Substitution notes for a 63-residue minibinder against a bacterial DUF2442 domain-containing protein

The target was a DUF2442 domain-containing protein from Bacteria, and the sequence shown may be one domain of it. Structures and outcomes here were all computed, so every statement about binding is a prediction from models, not a measurement.

Target sequence: MPQNATVRAFEVVEPYTLRVQFTDNTEQVIYLKPVLVGELYGPLLDLQLFNQVTIDPEVKTLVWPNGADCDPATLHDWPQHKKAFAALARE

Starting binder: MKTYRIRVRSWKKKSGEILYIGNIIYEENGESYYASPFPMIQAKTEEEVIRLANKQIEILKKQ

The two are predicted to dock like this:
């Protein structure tokens, strides 16, 4: 069950856009707006809420104040997963 | 020792309605890992979040 890489640090670099650094010394620039749909993720379209993102120290991934988070492996491999993530977030 | 823990949180929507959200945390050898399913467990009651999380934990134990 353990992940190979988790979120070590991040920076909000543009609206809805995060530069995320991982424990394997890789980095992703992630534009999240297209996946901010549904009851849990849709409220993050409000940038005042989006910009309150932090790292949850227990699971070492991004979390927002409403409890929304994202699997660190999905963030790590974002280009490979973004379409699937958007579809699953609406469910 | 390998364990699964359920963490329940709640969030009051602008409508006033409360959304409950569950995490499953896998713990082994003093470390904690993301084990929640996707999409995240959410429901209108804490009891339903716990029920869904336990159901998912049974699936994870079979992997």

The modelled site on the target mixed acidic residues (Glu39, Asp56, Glu58, Asp69, Asp71) with greasy ones (Leu40, Tyr41, Val59, Pro72, Phe85, Leu88). In the starting binder, strand 1 set Arg5, Arg7, Arg9 and Lys13 against the acids, while Trp11 packed on target Pro43 and Asn66. On strand 2, Leu19 and Ile21 lay against target Leu40, and Ile25 against Glu58 and Val59. Tyr34 on strand 3, with Phe38 and Met40 in the loop after it, covered the rest. Each step below was compared with the parent, meaning the best binder so far.

Step 1. The substitutions were R7L + E28A + F38Q. Arg7 had formed salt bridges with target Asp56 and Glu58, Glu28 had hardly reached Pro2, and Phe38 had packed on Tyr41, Phe85, Leu88 and Ala89. For the binder carrying R7L + E28A + F38Q, the association with the target was predicted to be disfavored relative to the parent, which was kept. The model gave no reliable pose, so there were no new contacts to read. A likely reason is that leucine cannot answer the acids' charge, though glutamine's polarity in a greasy pocket may also have counted.

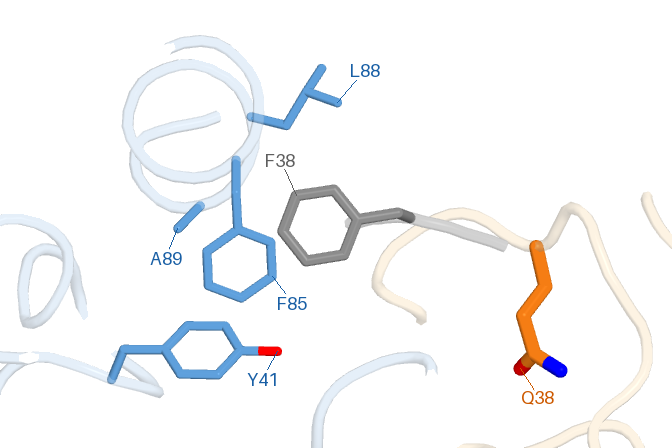
F38Q laid onto the earlier design's pose, with the old side chain gray, the new one orange and target Tyr41, Phe85, Leu88 and Ala89 blue. Here and below, any dashes link polar atoms that lie close in one sampled model; the description keeps to bonds found in a majority of the models.

Step 2. The substitutions were Y33W + F38V. Tyr33 on strand 3 had packed on target Pro2, and Phe38 had filled the pocket at Tyr41, Phe85, Leu88 and Ala89. Predicted binding verdict, Y33W + F38V in the binder: worsened. The parent stayed. Trp33 shifted to target Gln3, Val38 held no lasting contact with the target, and Ile21 lost its packing on Gly67. Valine was probably too small to fill the space phenylalanine had occupied.

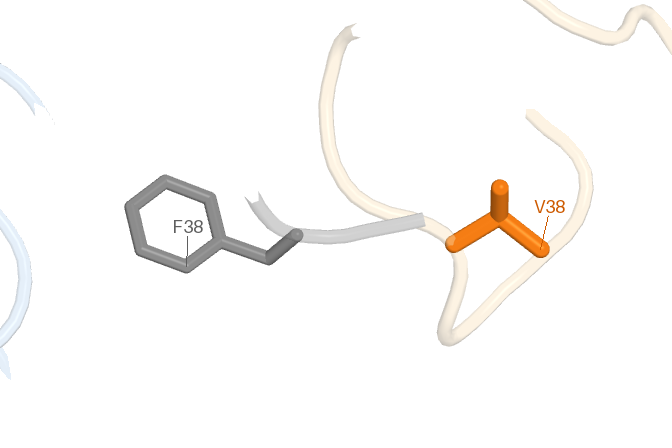
F38V, with the old binder laid onto the new pose; no target residue is close enough to be drawn.

Step 3. The substitutions were R7D + Y26R + E28G. Arg7 had bridged target Asp56 and Glu58, while Tyr26 and Glu28 on strand 2 had only grazed Pro2. Predicted binding of the target after R7D + Y26R + E28G deteriorated by a large margin, and the parent was unchanged. Again no pose was trustworthy enough to describe. The plainest inference is charge repulsion, since Asp7 would put a negative group near two target acids.

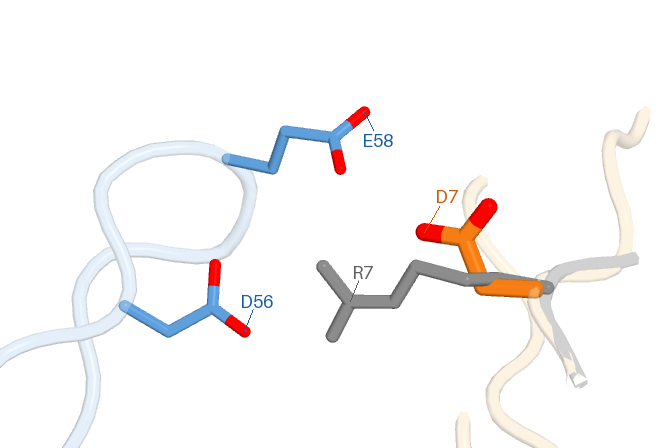
R7D laid onto the earlier design's pose, with target Asp56 and Glu58.

Step 4. The substitutions were S32N + Y34H, both on strand 3. Ser32 had scarcely met target Glu58. Tyr34 had packed on Val59, Thr61, Asp69, Asp71 and Pro72, with a hydrogen bond to Asp69. Note: S32N + Y34H was expected to strengthen the complex with the target, and this binder became the new parent. Asn32 packed on Glu58, and its backbone hydrogen-bonded to Lys60. His34 gave up Thr61 but kept its other contacts, including the hydrogen bond. Nearby, binder Glu31 gained a salt bridge with Lys60, while Arg9 lost its contacts with Gly67 and Asp69. Polar side chains plausibly suit this acidic stretch, but the two substitutions were not separated.

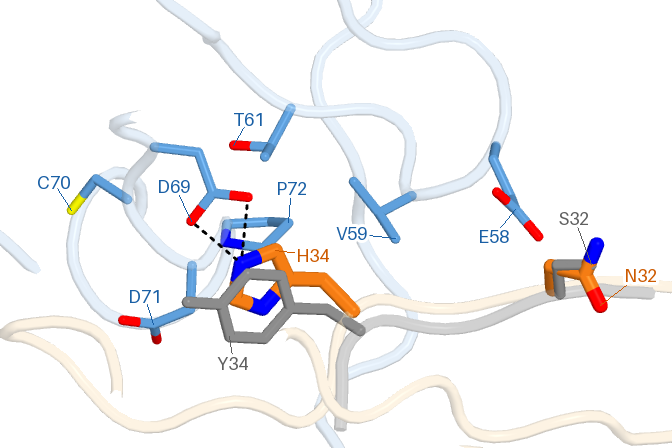
Y34H and S32N, with target Glu58, Val59, Thr61, Asp69, Cys70, Asp71 and Pro72.

Step 5. The substitutions were A35L + S36G + P39A, all in the loop after strand 3. Ala35 had no steady target contact, Ser36 only brushed Asp71, and Pro39 packed on Tyr41. As for A35L + S36G + P39A, the binder ended up with much worse predicted binding, and the parent was retained. Leu35 and Gly36 made no steady contact, and Ala39 met Tyr41 only weakly. The Glu31 salt bridge with target Lys60 was lost, as was His34's packing on Val59. Smaller Ala39 offers less surface to Tyr41, but that alone hardly explains so large a drop.

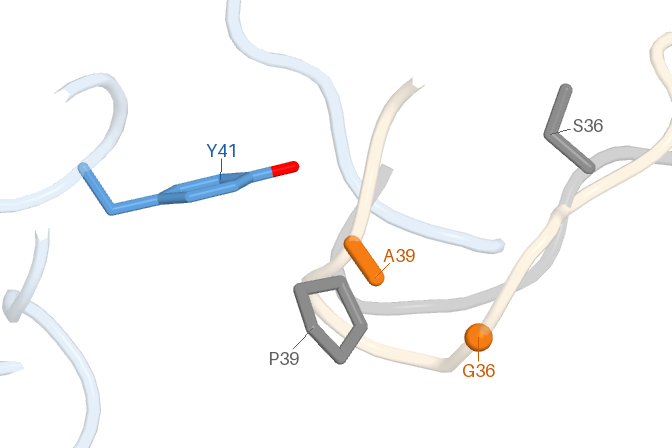
P39A and S36G, with target Tyr41.

Step 6. The substitutions were K2Y + I25F + E31Q. Lys2 had no steady target contact, Ile25 packed on Glu58 and Val59, and Glu31 formed the salt bridge with Lys60. Binding-wise, the K2Y + I25F + E31Q variant was predicted to be badly impaired; the parent stood. Tyr2 still made no steady contact and Phe25 kept both of its neighbors. Gln31 scarcely met Lys60, and Asn32 lost its backbone hydrogen bond there. The uncharged glutamine could not keep the salt bridge, which may account for part of the result.

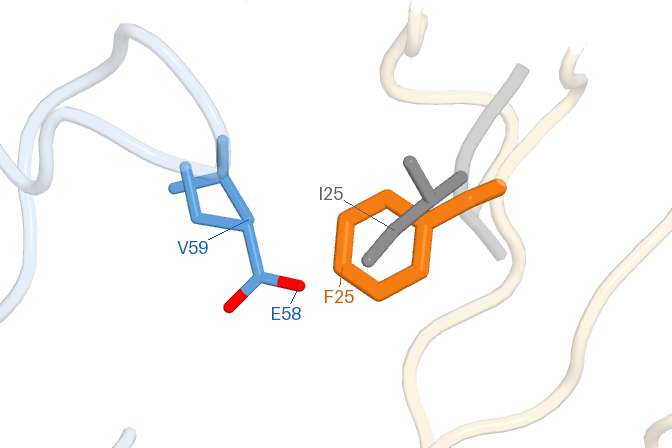
I25F, with target Glu58 and Val59.

Step 7. The substitutions were R5M + I25Q + A35N. Arg5 held a salt bridge with target Glu58, Ile25 packed on Glu58 and Val59, and Ala35 made no steady contact. For the binder carrying R5M + I25Q + A35N, the association with the target was predicted to be strongly disfavored relative to the parent, which remained in place. Met5 and Asn35 had no steady target contact. Gln25 kept its packing and added a hydrogen bond to Glu58. Losing the positive charge at position 5 is a likely contributor.

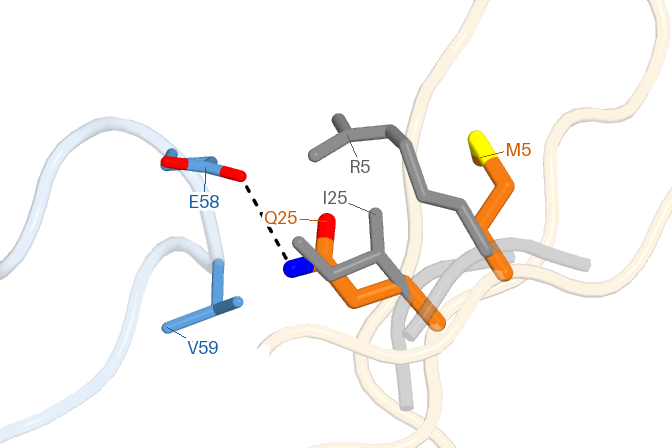
I25Q and R5M, with target Glu58 and Val59.

Step 8. The substitutions were K13R + A35W + F38Y. Lys13 formed a salt bridge with target Glu39, Ala35 had no steady contact, and Phe38, as posed in this parent, packed on Val35, Tyr41, Cys70 and Phe85. Predicted binding verdict, K13R + A35W + F38Y in the binder: much worsened. The parent was kept. Arg13 preserved the salt bridge, Trp35 just reached Asp71, and Tyr38 packed well and hydrogen-bonded to the backbone of Val35. His34 lost its packing on Asp71. These contacts do not explain the size of the drop.

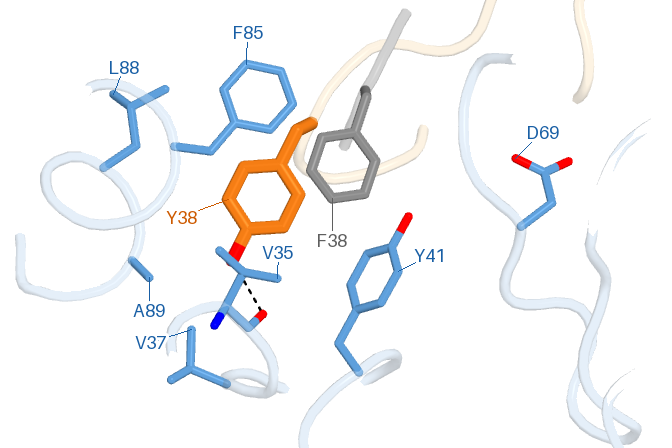
F38Y, with target Val35, Val37, Tyr41, Asp69, Phe85, Leu88 and Ala89.

Step 9. The substitutions were N32P + F38I. Asn32 packed on target Glu58 with a backbone hydrogen bond to Lys60, and Phe38 packed on Val35, Tyr41, Cys70 and Phe85. Predicted binding of the target after N32P + F38I remained comparable, so the parent did not change. Pro32 still packed on Glu58 but lost the Lys60 bond, and the Glu31 salt bridge went too. Ile38 packed on Phe85 and Leu88. Isoleucine is greasy and perhaps just large enough to hold part of the pocket.

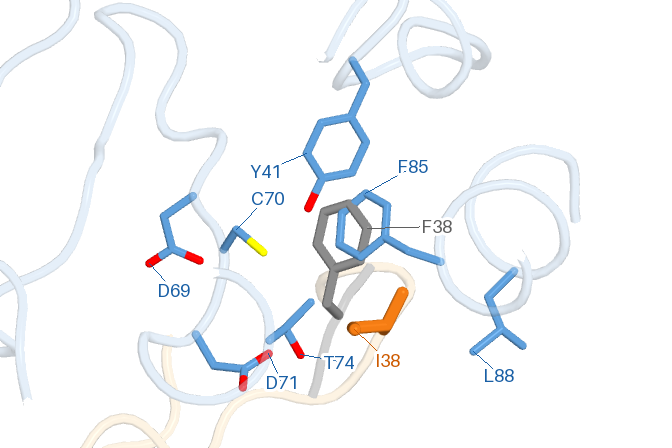
F38I, with target Tyr41, Asp69, Cys70, Asp71, Thr74, Phe85 and Leu88.

Step 10. The substitutions were W11H + F38W. Trp11 packed on target Pro43 and Asn66, and Phe38 on Val35, Tyr41, Cys70 and Phe85. Note: W11H + F38W was expected to weaken the complex with the target, and the parent carried on. His11 kept Asn66 but lost Pro43. Trp38 packed on Val35, Cys70 and Asp71, no longer on Tyr41 or Phe85. The bulk of tryptophan may fit the pocket poorly, and the smaller, more polar histidine may also have cost something.

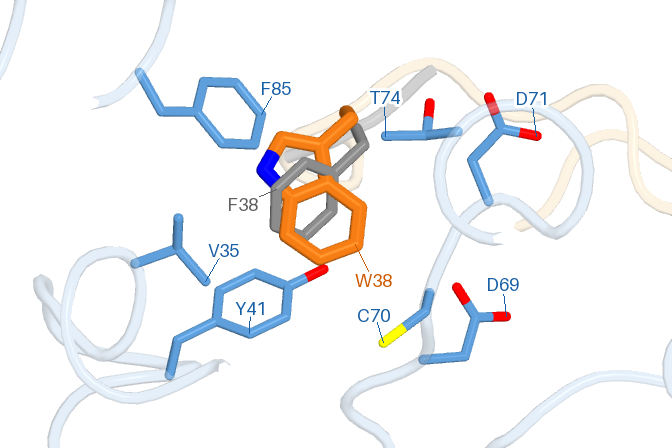
F38W, with target Val35, Tyr41, Asp69, Cys70, Asp71, Thr74 and Phe85.

Step 11. The substitutions were L19I + Y33I + Q63M. Leu19 packed on target Glu39 and Leu40, Tyr33 on Asn4, and Gln63 at the chain's end made no steady contact. As for L19I + Y33I + Q63M, the binder ended up with worse predicted binding, and the parent held. Ile19 kept Glu39 but lost Leu40, Ile33 stayed on Asn4, and Met63 touched nothing steadily. The contacts with Lys60 from Glu31 and Asn32 were also lost. The lost greasy contact with Leu40 is one plausible cause.

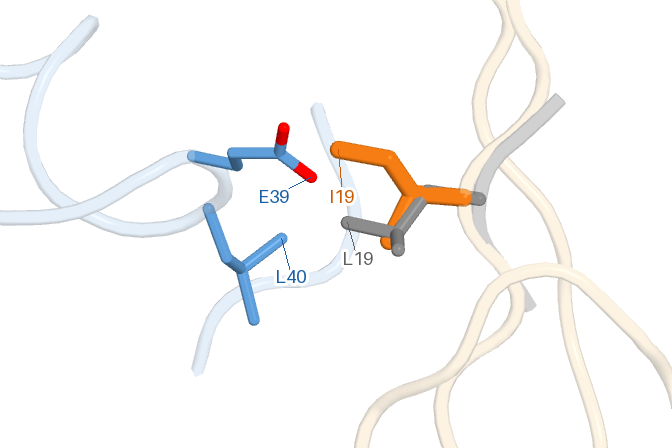
L19I, with target Glu39 and Leu40.

Step 12. The substitutions were Y26T + M40N. Tyr26 had no steady contact in this parent. Met40 packed on target Leu40, Ala68 and Asp69, and its backbone hydrogen-bonded to Tyr41. Binding-wise, the Y26T + M40N variant was predicted to be impaired, and the parent was unaltered. Thr26 remained without contact. Asn40 gained hydrogen bonds to Tyr41 and Asp69 but packed only on Leu40. The short side chain probably gave up too much packing for its new polar contacts to repay.

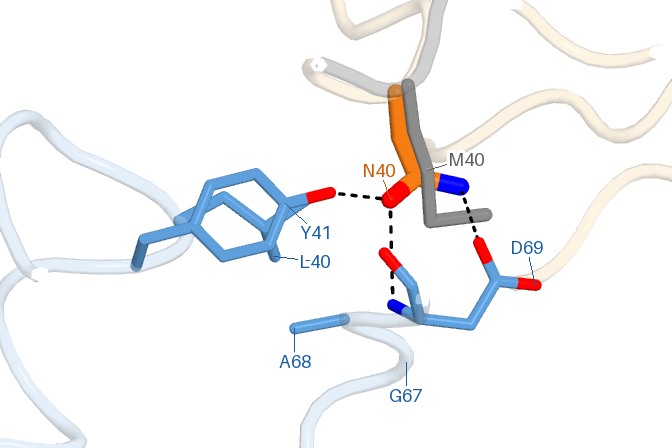
M40N, with target Leu40, Tyr41, Gly67, Ala68 and Asp69.

Step 13. The substitutions were K13L + I25H + Q42K. Lys13 bridged target Glu39, Ile25 packed on Glu58 and Val59, and Gln42 packed on Leu40. For the binder carrying K13L + I25H + Q42K, the association with the target was predicted to be heavily disfavored relative to the parent, which stayed. Leu13 packed on Glu39, His25 hydrogen-bonded to Glu58 while keeping Val59, and Lys42 hardly met Leu40. Arg5 lost its salt bridge with Glu58, and Trp11 left Pro43. Leucine's lack of charge opposite Glu39 is a reasonable partial cause.

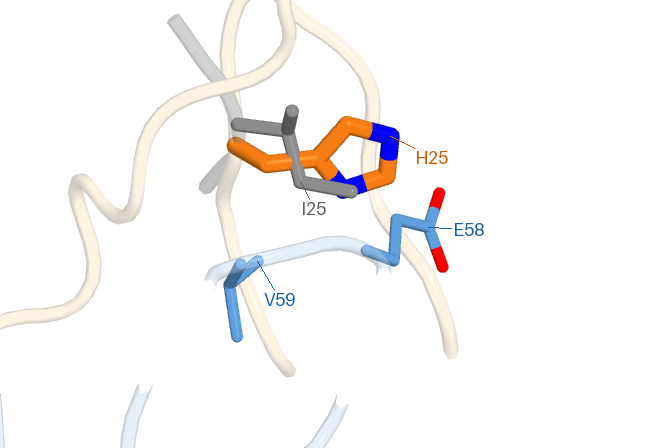
I25H, with target Glu58 and Val59.

Step 14. The substitutions were L19M + N32P + H34Y, the last restoring the starting residue. Leu19 packed on target Glu39 and Leu40, Asn32 on Glu58, and His34 on Val59, Asp69, Asp71 and Pro72 with a hydrogen bond to Asp69. Predicted binding verdict, L19M + N32P + H34Y in the binder: much worsened. The parent remained. Met19 had no steady contact and Pro32 barely reached Glu58. Tyr34 regained Thr61 but lost Asp69, including the hydrogen bond. The loss of greasy packing at position 19 probably contributed.

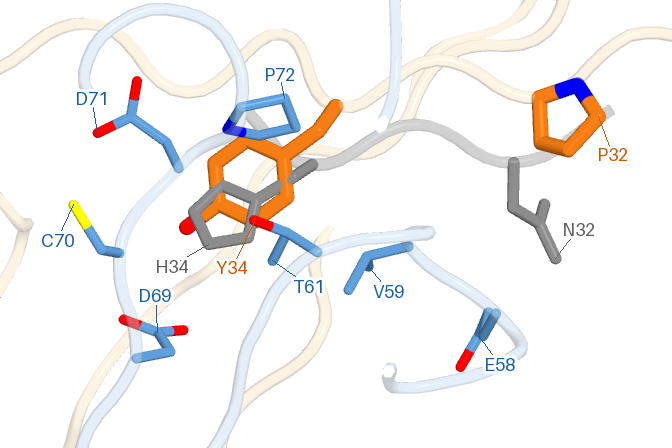
H34Y and N32P, with target Glu58, Val59, Thr61, Asp69, Cys70, Asp71 and Pro72.

Step 15. The substitutions were H34S + Q42I. His34 had the contacts given in the previous step, and Gln42 packed on target Leu40. Predicted binding of the target after H34S + Q42I remained comparable, and the parent was not replaced. Ser34 packed on Val59 and Pro72 and hydrogen-bonded to Asp71 in place of Asp69, while Ile42 still packed on Leu40. Serine, small but polar, may have kept enough of histidine's role.

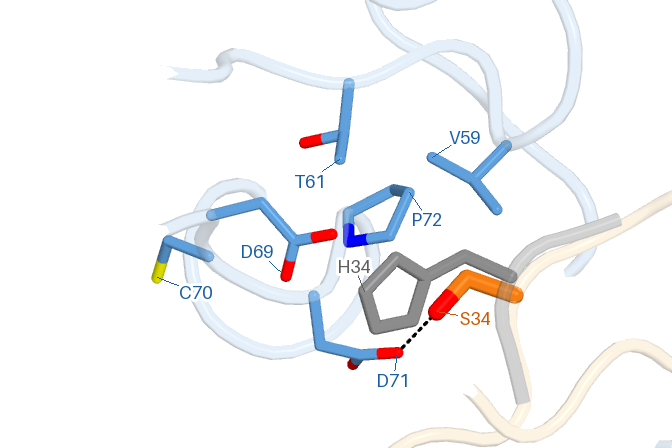
H34S, with target Val59, Thr61, Asp69, Cys70, Asp71 and Pro72.

Step 16. The substitutions were R7K + F38Y + M40Q. Arg7 bridged target Asp56 and Glu58, Phe38 packed on Val35, Tyr41, Cys70 and Phe85, and Met40 on Leu40, Ala68 and Asp69. Note: R7K + F38Y + M40Q was expected to strengthen the complex with the target, and this binder became the parent. Lys7 kept the Glu58 salt bridge, and Tyr38 packed on Tyr41, Phe85 and Leu88. Gln40 retained all of Met40's packing and added hydrogen bonds to Tyr41, Asp69 and the backbone of Gly67. Glutamine's mix of length and polarity may have helped, but no single substitution was isolated.

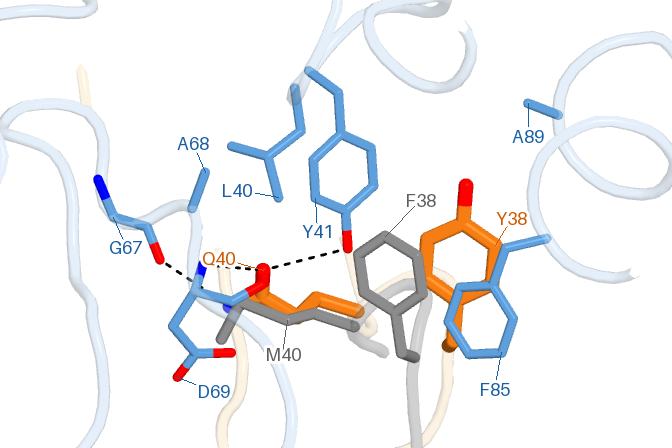
M40Q and F38Y, with target Leu40, Tyr41, Gly67, Ala68, Asp69, Phe85 and Ala89.

The binder from step 16 was the overall best, predicted to bind far better than the start, with a confidently modelled interface. It carried R7K + S32N + Y34H + F38Y + M40Q.

Final binder: MKTYRIKVRSWKKKSGEILYIGNIIYEENGENYHASPYPQIQAKTEEEVIRLANKQIEILKKQ

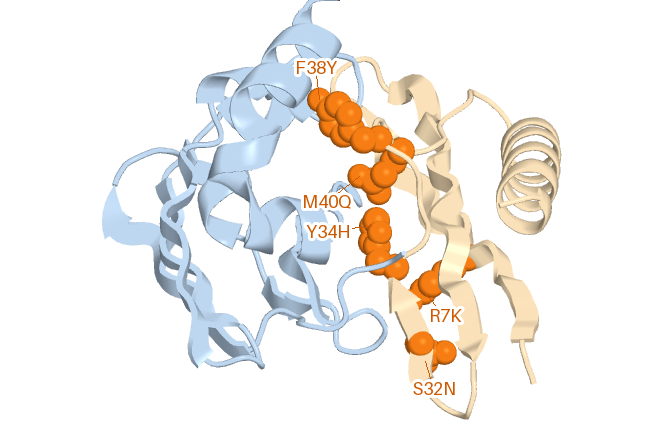
The whole final complex, with the target pale blue, the binder pale orange and the side chains that differ from the start shown as orange spheres.

What this target wants from a binder, as far as the predictions favor anything, is positive charge on strand 1. Position 7 should carry lysine or arginine to face target Glu58; leucine and aspartate both came in losing steps. Arg5 and Lys13 are best kept, though Arg13 also sat in a losing step despite its salt bridge, so charge is not the whole story there.

Position 38 favors a greasy or aromatic side chain that reaches target Phe85. Phenylalanine and tyrosine served, and isoleucine was tolerated, while glutamine, valine and tryptophan all appeared in losing steps. Tyrosine also appeared in one, beside K13R and A35W. Position 40 favors a long side chain that packs on Ala68 and Asp69 while hydrogen-bonding, as glutamine did and shorter asparagine did not.

At position 34, histidine looks suitable against Asp69 and Asp71, and serine was tolerated. Asn32 came in with histidine, so its own share is unknown. Leu19 and Ile25 are best left alone: every replacement fell in a losing step, although those at position 25 largely kept their contacts. The same caution covers Ala35, which touches nothing steadily, yet leucine, asparagine and tryptophan there all accompanied large predicted losses. Most of these lessons come from combined substitutions and remain provisional.